# Designing a minibinder against a bacterial thioredoxin-like protein

The target was a bacterial thioredoxin-like fold domain-containing protein.

Target sequence: MIIEIVGTPSPKTLLLEKTVEKALKKLKLECRIIKVNDAKIIKEYGIITLPALVIDDHIIFTGRIPMQKELLDILSGRKTAVHGWCCGGHDHDEEDDECCGGGCCK

Starting binder: SREEDVRAIYRIIEEVADVIMDSESSPREKRRILRRFLRILRRYLREFRRRGNRYAVRDTIELIEIIREFIRALRAQA

Predicted complex (target, then binder):
């Protein structure tokens, strides 16, 4: 599993990076975290809203920092953009607000 | 210096990450701690504005808004 933190240097990007690092420690996972923070390189991703979490070339979310439960579910493989998650984990599916579960449902 | 101002902000970011990811503390305790960081950051914001450090001001404002969002989310879950 390759994790990319895509974003220019900022408090939000750094906070995302730090929460992911702590989540991996809690899950006892040794994953490579790649920081993509050069503006020219970031443009190549075609991502409009930053920071973004990208896992194995899939954009998981953009423009926000998840709460602990959502992040742990994502990194453990229990949540993906389309699997087991009716809202949140999808990078362009904001209409799933009527879904249940953590993050964006009750 | 400008770099020291930014590093002070980033140190608080590390502590905020610890609060967010702490499994032991309740949402109420997390909100209490985060409000303490807001007080510190508001003091930093005034000082950075006085010094004219535009990067530190921008970063401080951003972090304040992020923490306020977390406090709101924690309150909604309570």
């Amino acid at each position: 599993m390759i994790i990319e933190i895509v974003g220019t240097p900022s408090p939000k990007t750094l906070l995302l990076e730090k929460t992911v690092e702590k989540a991996l420690k809690k899950l006892k996972l040794e994953c490579r975290i790649i920081k993509v923070n050069d503006a020219k390189i970031i443009k190549e991703y075609g991502i409009i809203t930053l920071p973004a979490l990208v896992i194995d070339d899939h954009i998981i979310f953009t423009g926000r920092i998840p709460m602990q439960k959502e992040l742990l579910d994502i990194l453990s493989g229990r949540k993906t953009a389309v699997h087991g998650w009716c809202c949140g984990g999808h990078d362009h599916d904001e209409e799933d607000d009527e879904c249940c579960g953590g993050g964006c449902c009750k | 210096s400008r770099e020291e101002d930014v590093r002070a902000i980033y140190r608080i970011i590390e502590e905020v990450a610890d609060v967010i990811m702490d499994s032991e503390s309740s949402p109420r305790e997390k909100r209490r701690i985060l409000r303490r960081f807001l007080r510190i950051l508001r003091r930093y914001l005034r000082e950075f504005r006085r010094r004219g450090n535009r990067y530190a001001v921008r970063d401080t404002i951003e972090l304040i808004e992020i923490i306020r969002e977390f406090i709101r989310a924690l309150r909604a879950q309570a």

All structures and outcomes here came from a prediction model, not from experiments, and real binding may differ.

## A17S, D18N, K30Y and Q77V

We began on the binder's first helix, where Ala17 rested against target Lys18 and Lys22, and Asp18 formed a salt bridge with Lys22. Binder Lys30 and Gln77 only grazed the target.

With all four mutated, the candidate ranked worse than the starting design, which remained the baseline. Ser17 kept the alanine's contacts, but Asn18 offered only a hydrogen bond. Losing the charge pair probably contributed.

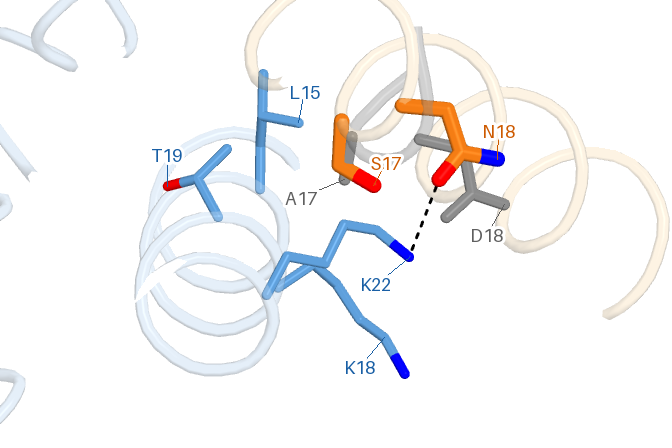
A17S and D18N near target Lys18 and Lys22, with old side chains gray, new ones orange and target residues blue. The close-ups each come from a single predicted structure, whose polar contacts are dashed; some don't hold up in repeat predictions, and the text doesn't count them.

## S23D and Q77M

Binder Ser23, in a loop, brushed target Lys26 and Gln68, while binder Gln77 skimmed target Met67.

Predicted binding was essentially unchanged, so the baseline stayed. Asp23 gained a salt bridge to Lys26 and a hydrogen bond to Gln68, but binder Met21 lost its backbone bond to Gln68. The gains and loss may have cancelled.

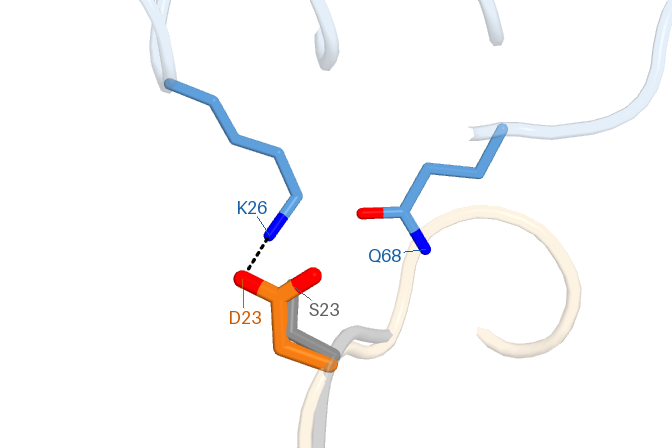
S23D beside target Lys26 and Gln68.

## A73S and L74I

On the binder's third helix, Leu74 leaned on target Met67, which Ala73 just reached.

This candidate ranked level with the baseline and was set aside. Ile74 hardly met Met67, suggesting that close packing there mattered little.

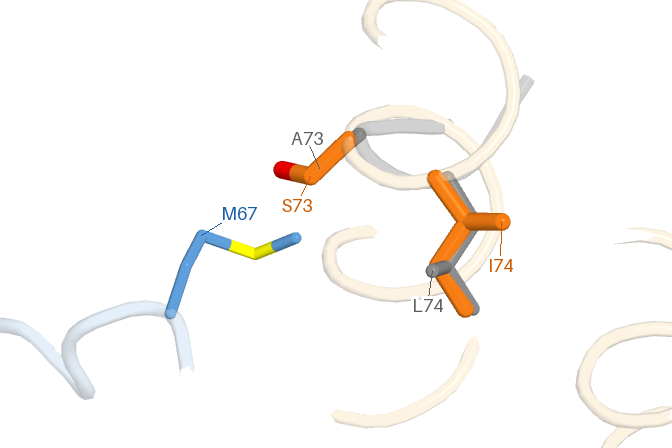
L74I and A73S next to target Met67.

## E14Q, S23P, K30Y and L63I

Binder Glu14 formed salt bridges with target Lys18 and Lys22. The other three residues made only glancing contacts.

Predicted binding became much weaker. Neutral Gln14 lost the salt bridges, and binder Met21 lost hold of target Lys26, although Ile63 settled against target Pro11. The missing charge was a likely cause, but the loop proline could also have mattered.

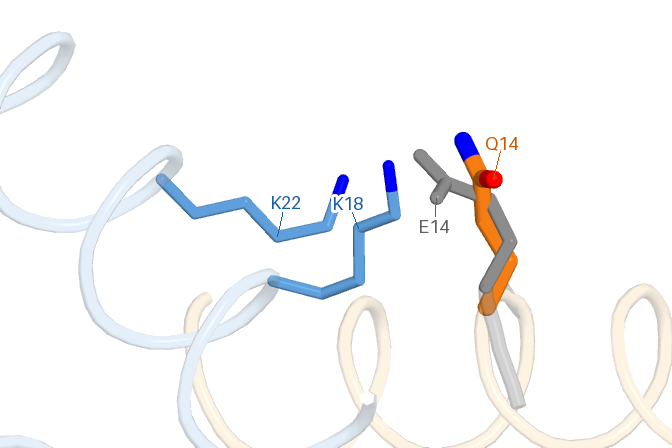
E14Q with target Lys18 and Lys22.

## I13V and A78Q

Binder Ile13 sat on a hydrophobic patch formed by target Pro11, Leu14 and Leu15. The binder's terminal Ala78 had no lasting contact.

The pair was expected to help, and it became the baseline. Val13 covered the same patch, and Gln78 stayed clear. Binder Tyr10 now reached Pro11 and binder Glu62 hydrogen-bonded to target Ser10, though binder Glu14 lost its bridge to target Lys22. Perhaps the smaller valine let the helices settle differently.

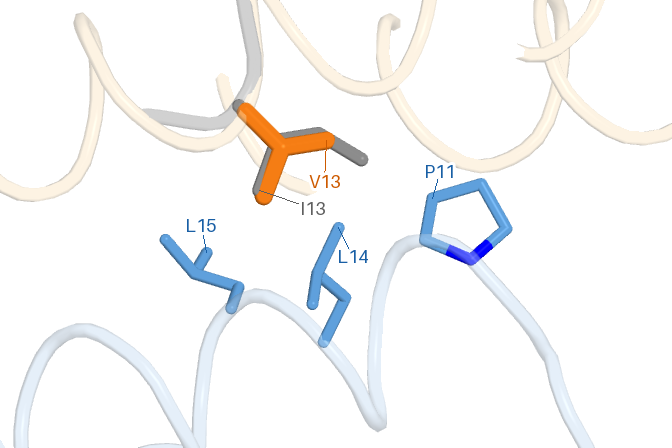
I13V against target Pro11, Leu14 and Leu15.

## D59E and E62K

Binder Asp59 and Glu62 both lay against target Pro11. Glu62 also hydrogen-bonded to target Ser10 and the backbone of target Lys12.

The candidate ranked far worse. Glu59 still met Pro11, but Lys62 let go of the target. A carboxylate can accept hydrogen bonds from exposed backbone near the start of a helix, and lysine cannot, which probably explained much of the loss.

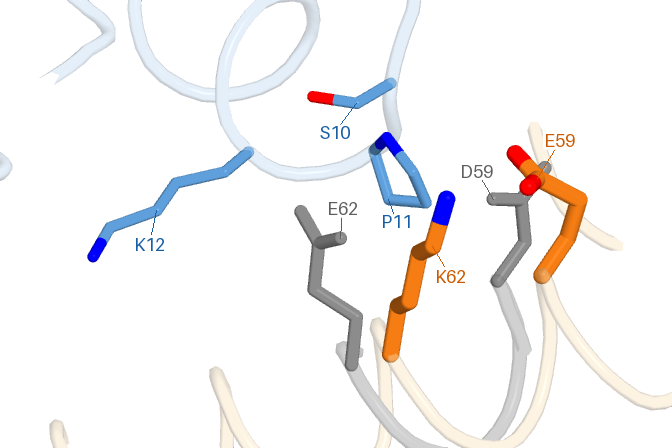
E62K and D59E near target Ser10, Pro11 and Lys12.

## E14W and M21D

In this baseline, binder Glu14 lay along target Lys18. Binder Met21 nestled among target Thr19, Lys22, Ala23, Lys26 and Gln68, its backbone hydrogen-bonding to the last two.

These mutations were expected to hurt badly. Trp14 still touched Lys18 but carried no charge. Asp21 made polar contacts yet lost Thr19 and Ala23, so a short, charged side chain seemed a poor substitute for methionine.

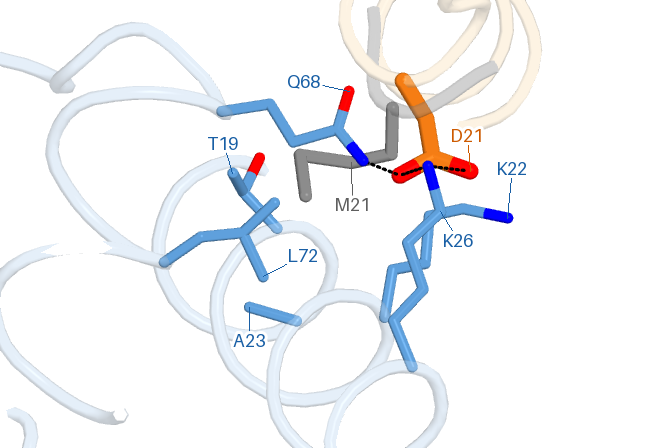
M21D among target Thr19, Lys22, Ala23, Lys26, Gln68 and Leu72.

## D18Y and E62Y

Next, tyrosines replaced binder Asp18, the partner of target Lys22, and binder Glu62, which bonded to target Ser10 and Lys12.

Much weaker binding was predicted. Tyr18 scarcely reached Lys22, and Tyr62 rested on target Pro11 without the hydrogen bonds. Aromatic bulk apparently could not replace the acids, though their separate shares were unknown.

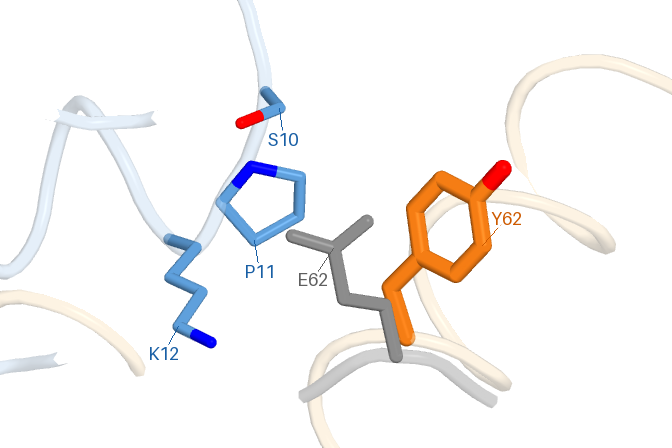
E62Y beside target Ser10, Pro11 and Lys12.

## I20N and F70L

Binder Ile20 touched target Leu15, and binder Phe70 spanned target Leu15, Ile65 and Met67.

Predicted binding grew stronger, and both mutations were carried forward. Asn20 hydrogen-bonded to the backbone of target Pro66, Leu70 retained only Ile65, and binder Met21 reached target Leu72. A well-placed polar bond and a better seat for the methionine may have outweighed the lost hydrophobic contact.

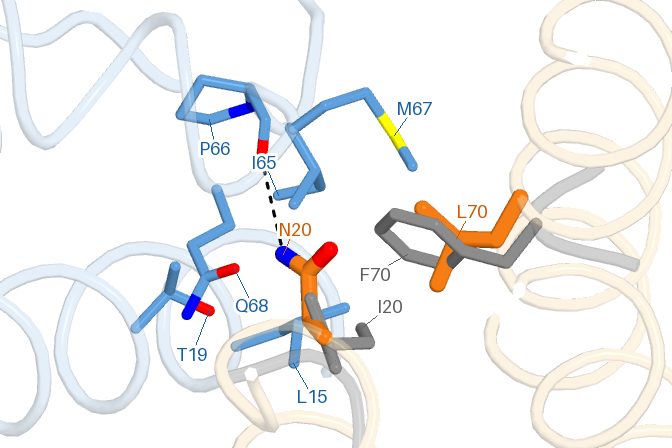
F70L and I20N near target Leu15, Ile65, Pro66 and Met67.

## A73E and L74I

Binder Ala73 and Leu74 now both rested on target Met67.

The ranking hardly moved, and the baseline stood. Glu73 kept the contact while Ile74 again drew back, so this edge of the interface looked tolerant.

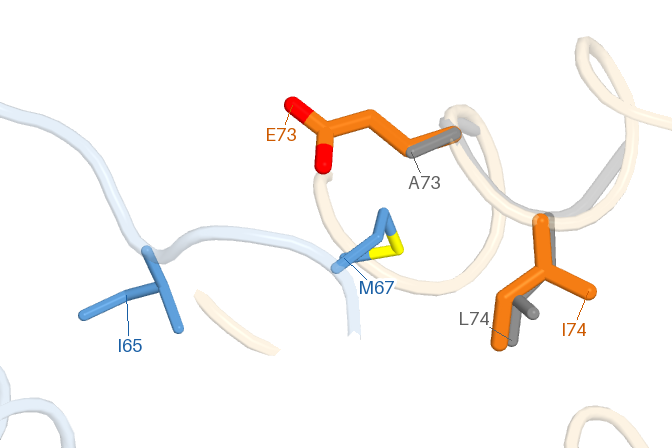
A73E and L74I by target Ile65 and Met67.

## Y10Q and V13Y

Binder Tyr10 covered target Pro11 and Leu14, and binder Val13 touched both along with target Leu15.

This candidate ranked far below the baseline. The model could not place it reliably, leaving no contacts to interpret. Tyrosine may have crowded position 13, or glutamine may have covered the hydrophobic patch poorly.

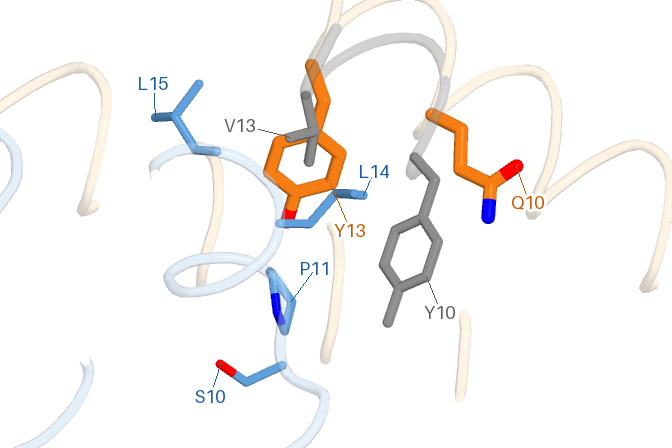
V13Y and Y10Q near target Pro11, Leu14 and Leu15.

## K30R and L63M

Lys30, on the binder's second helix, had no persistent contact, and binder Leu63 grazed target Pro11.

The mutations were expected to hurt. Both new side chains touched the target only lightly, while binder Glu14 lost its salt bridge to target Lys18. That indirect loss could have been responsible.

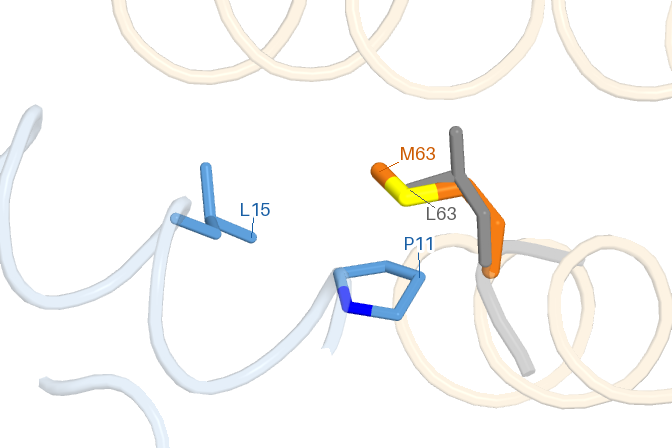
L63M near target Pro11 and Leu15.

## E14S and D22M

Binder Glu14 bridged target Lys18 and Lys22 in this baseline, and binder Asp22, in the loop, brushed target Gln68.

Predicted binding weakened. Met22 remained peripheral, whereas Ser14 formed neither salt bridge, again pointing to a need for negative charge at position 14.

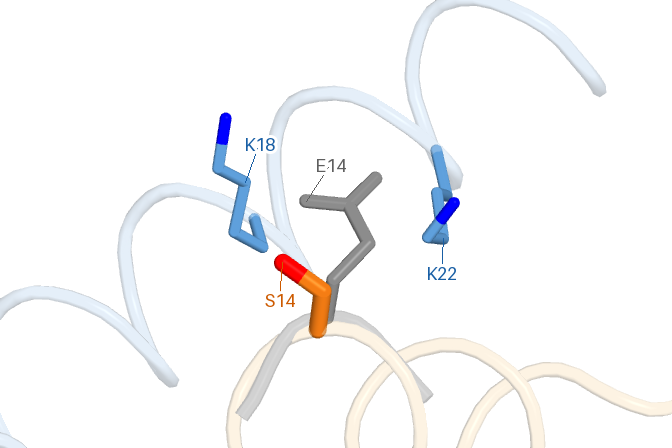
E14S with target Lys18 and Lys22.

## A17H, N20W, M21Q and D22T

Here binder Ala17 faced target Lys18 and Lys22, Asn20 bonded to target Pro66, Met21 filled its pocket, and Asp22 skimmed target Gln68.

The result ranked far worse, with no dependable binding arrangement. Larger residues at 17 and 20 may have crowded the interface, but no single mutation could be blamed.

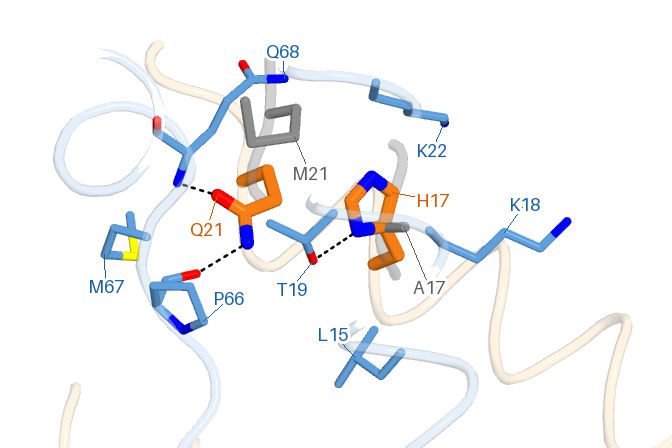
M21Q and A17H near target Lys18, Thr19, Lys22 and Gln68.

## I12V, R31I, I64M and I66T

Of these binder residues, only Ile66 consistently met the target, at Pro11 and Lys12.

Stronger binding was predicted, and all four mutations entered the baseline. Thr66 kept only Lys12, against which binder Glu62 now also lay. The other three stayed off the interface. The contacts did not clearly explain the gain, which might have involved the binder's own fold.

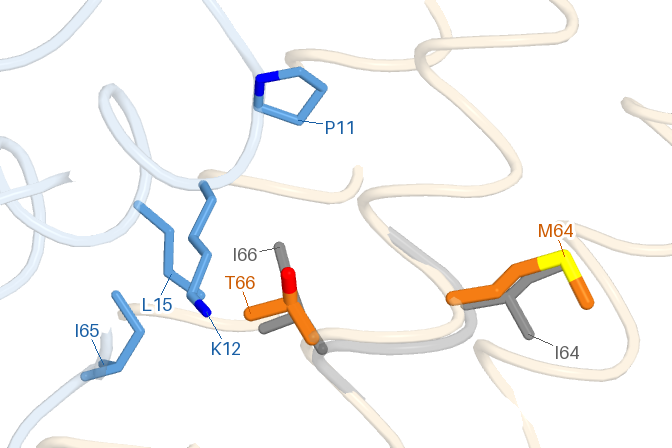
I66T and I64M, shown with target Pro11, Lys12, Leu15 and Ile65.

## Y10W, E14Q, A17Q and D59V

Binder Tyr10 touched target Leu14, and binder Asp59 touched target Pro11. Binder Glu14 and Ala17 both engaged target Lys18 and Lys22.

This combination was expected to hurt severely, and its placement on the target was uncertain. Removing two acids while enlarging two interface residues offered several possible causes.

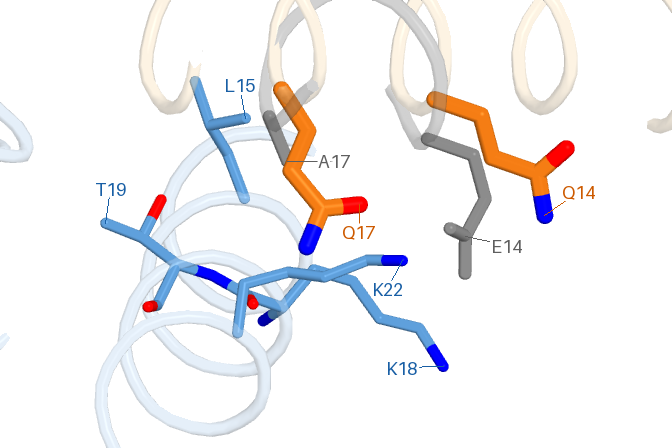
A17Q and E14Q near target Lys18 and Lys22.

## Y10F, V13I, K30R and L70R

Binder Tyr10 and Val13 sat on the patch around target Leu14, binder Leu70 touched target Ile65, and binder Lys30 stood clear.

Predicted binding stayed about the same, so the baseline was kept. Phe10 and Ile13 preserved the hydrophobic cover. Arg70 hydrogen-bonded to the backbone of target Ile65 and Pro66, while binder Asn20 switched from Pro66 to target Thr19. This looked like a trade of contacts.

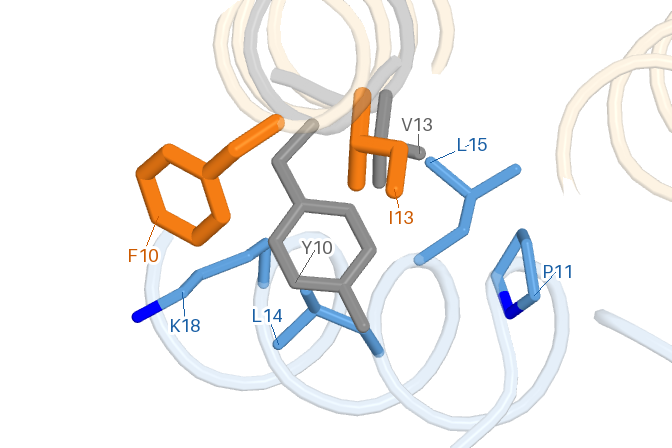
V13I and Y10F against target Pro11, Leu14, Leu15 and Lys18.

## What this target wants

The best design carried I12V, I13V, I20N, R31I, I64M, I66T, F70L and A78Q, and it ranked far better than the start, with a confidently predicted interface.

Final binder: SREEDVRAIYRVVEEVADVNMDSESSPREKIRILRRFLRILRRYLREFRRRGNRYAVRDTIELMETIRELIRALRAQQ

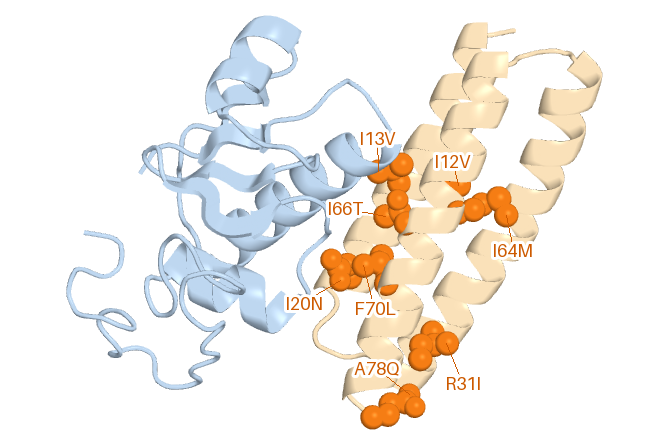
The final complex, with the target pale blue, the binder pale orange and side chains that differ from the start as orange spheres.

Because mutations came in groups, the lessons for single positions were inferences. The predictions favored acids facing the target's lysines: binder Glu14 and Asp18 for Lys18 and Lys22, and binder Glu62 for Ser10 and the Lys12 backbone. Binder Glu69, never varied, also formed a salt bridge with Lys12.

Over the target's Pro11, Leu14 and Leu15 patch, they favored tyrosine or phenylalanine at binder position 10 and valine or isoleucine at 13. Further along, they favored a small Ala17, an Asn20 able to hydrogen-bond, and a long, nonpolar Met21 reaching toward target Ala23 and Leu72. Binder positions 70, 73 and 74 tolerated more variety.

The changes to avoid, by these predictions, were removing the acids at 14, 18 or 62, putting bulky side chains at 13 or 17, and replacing Met21 with a polar residue.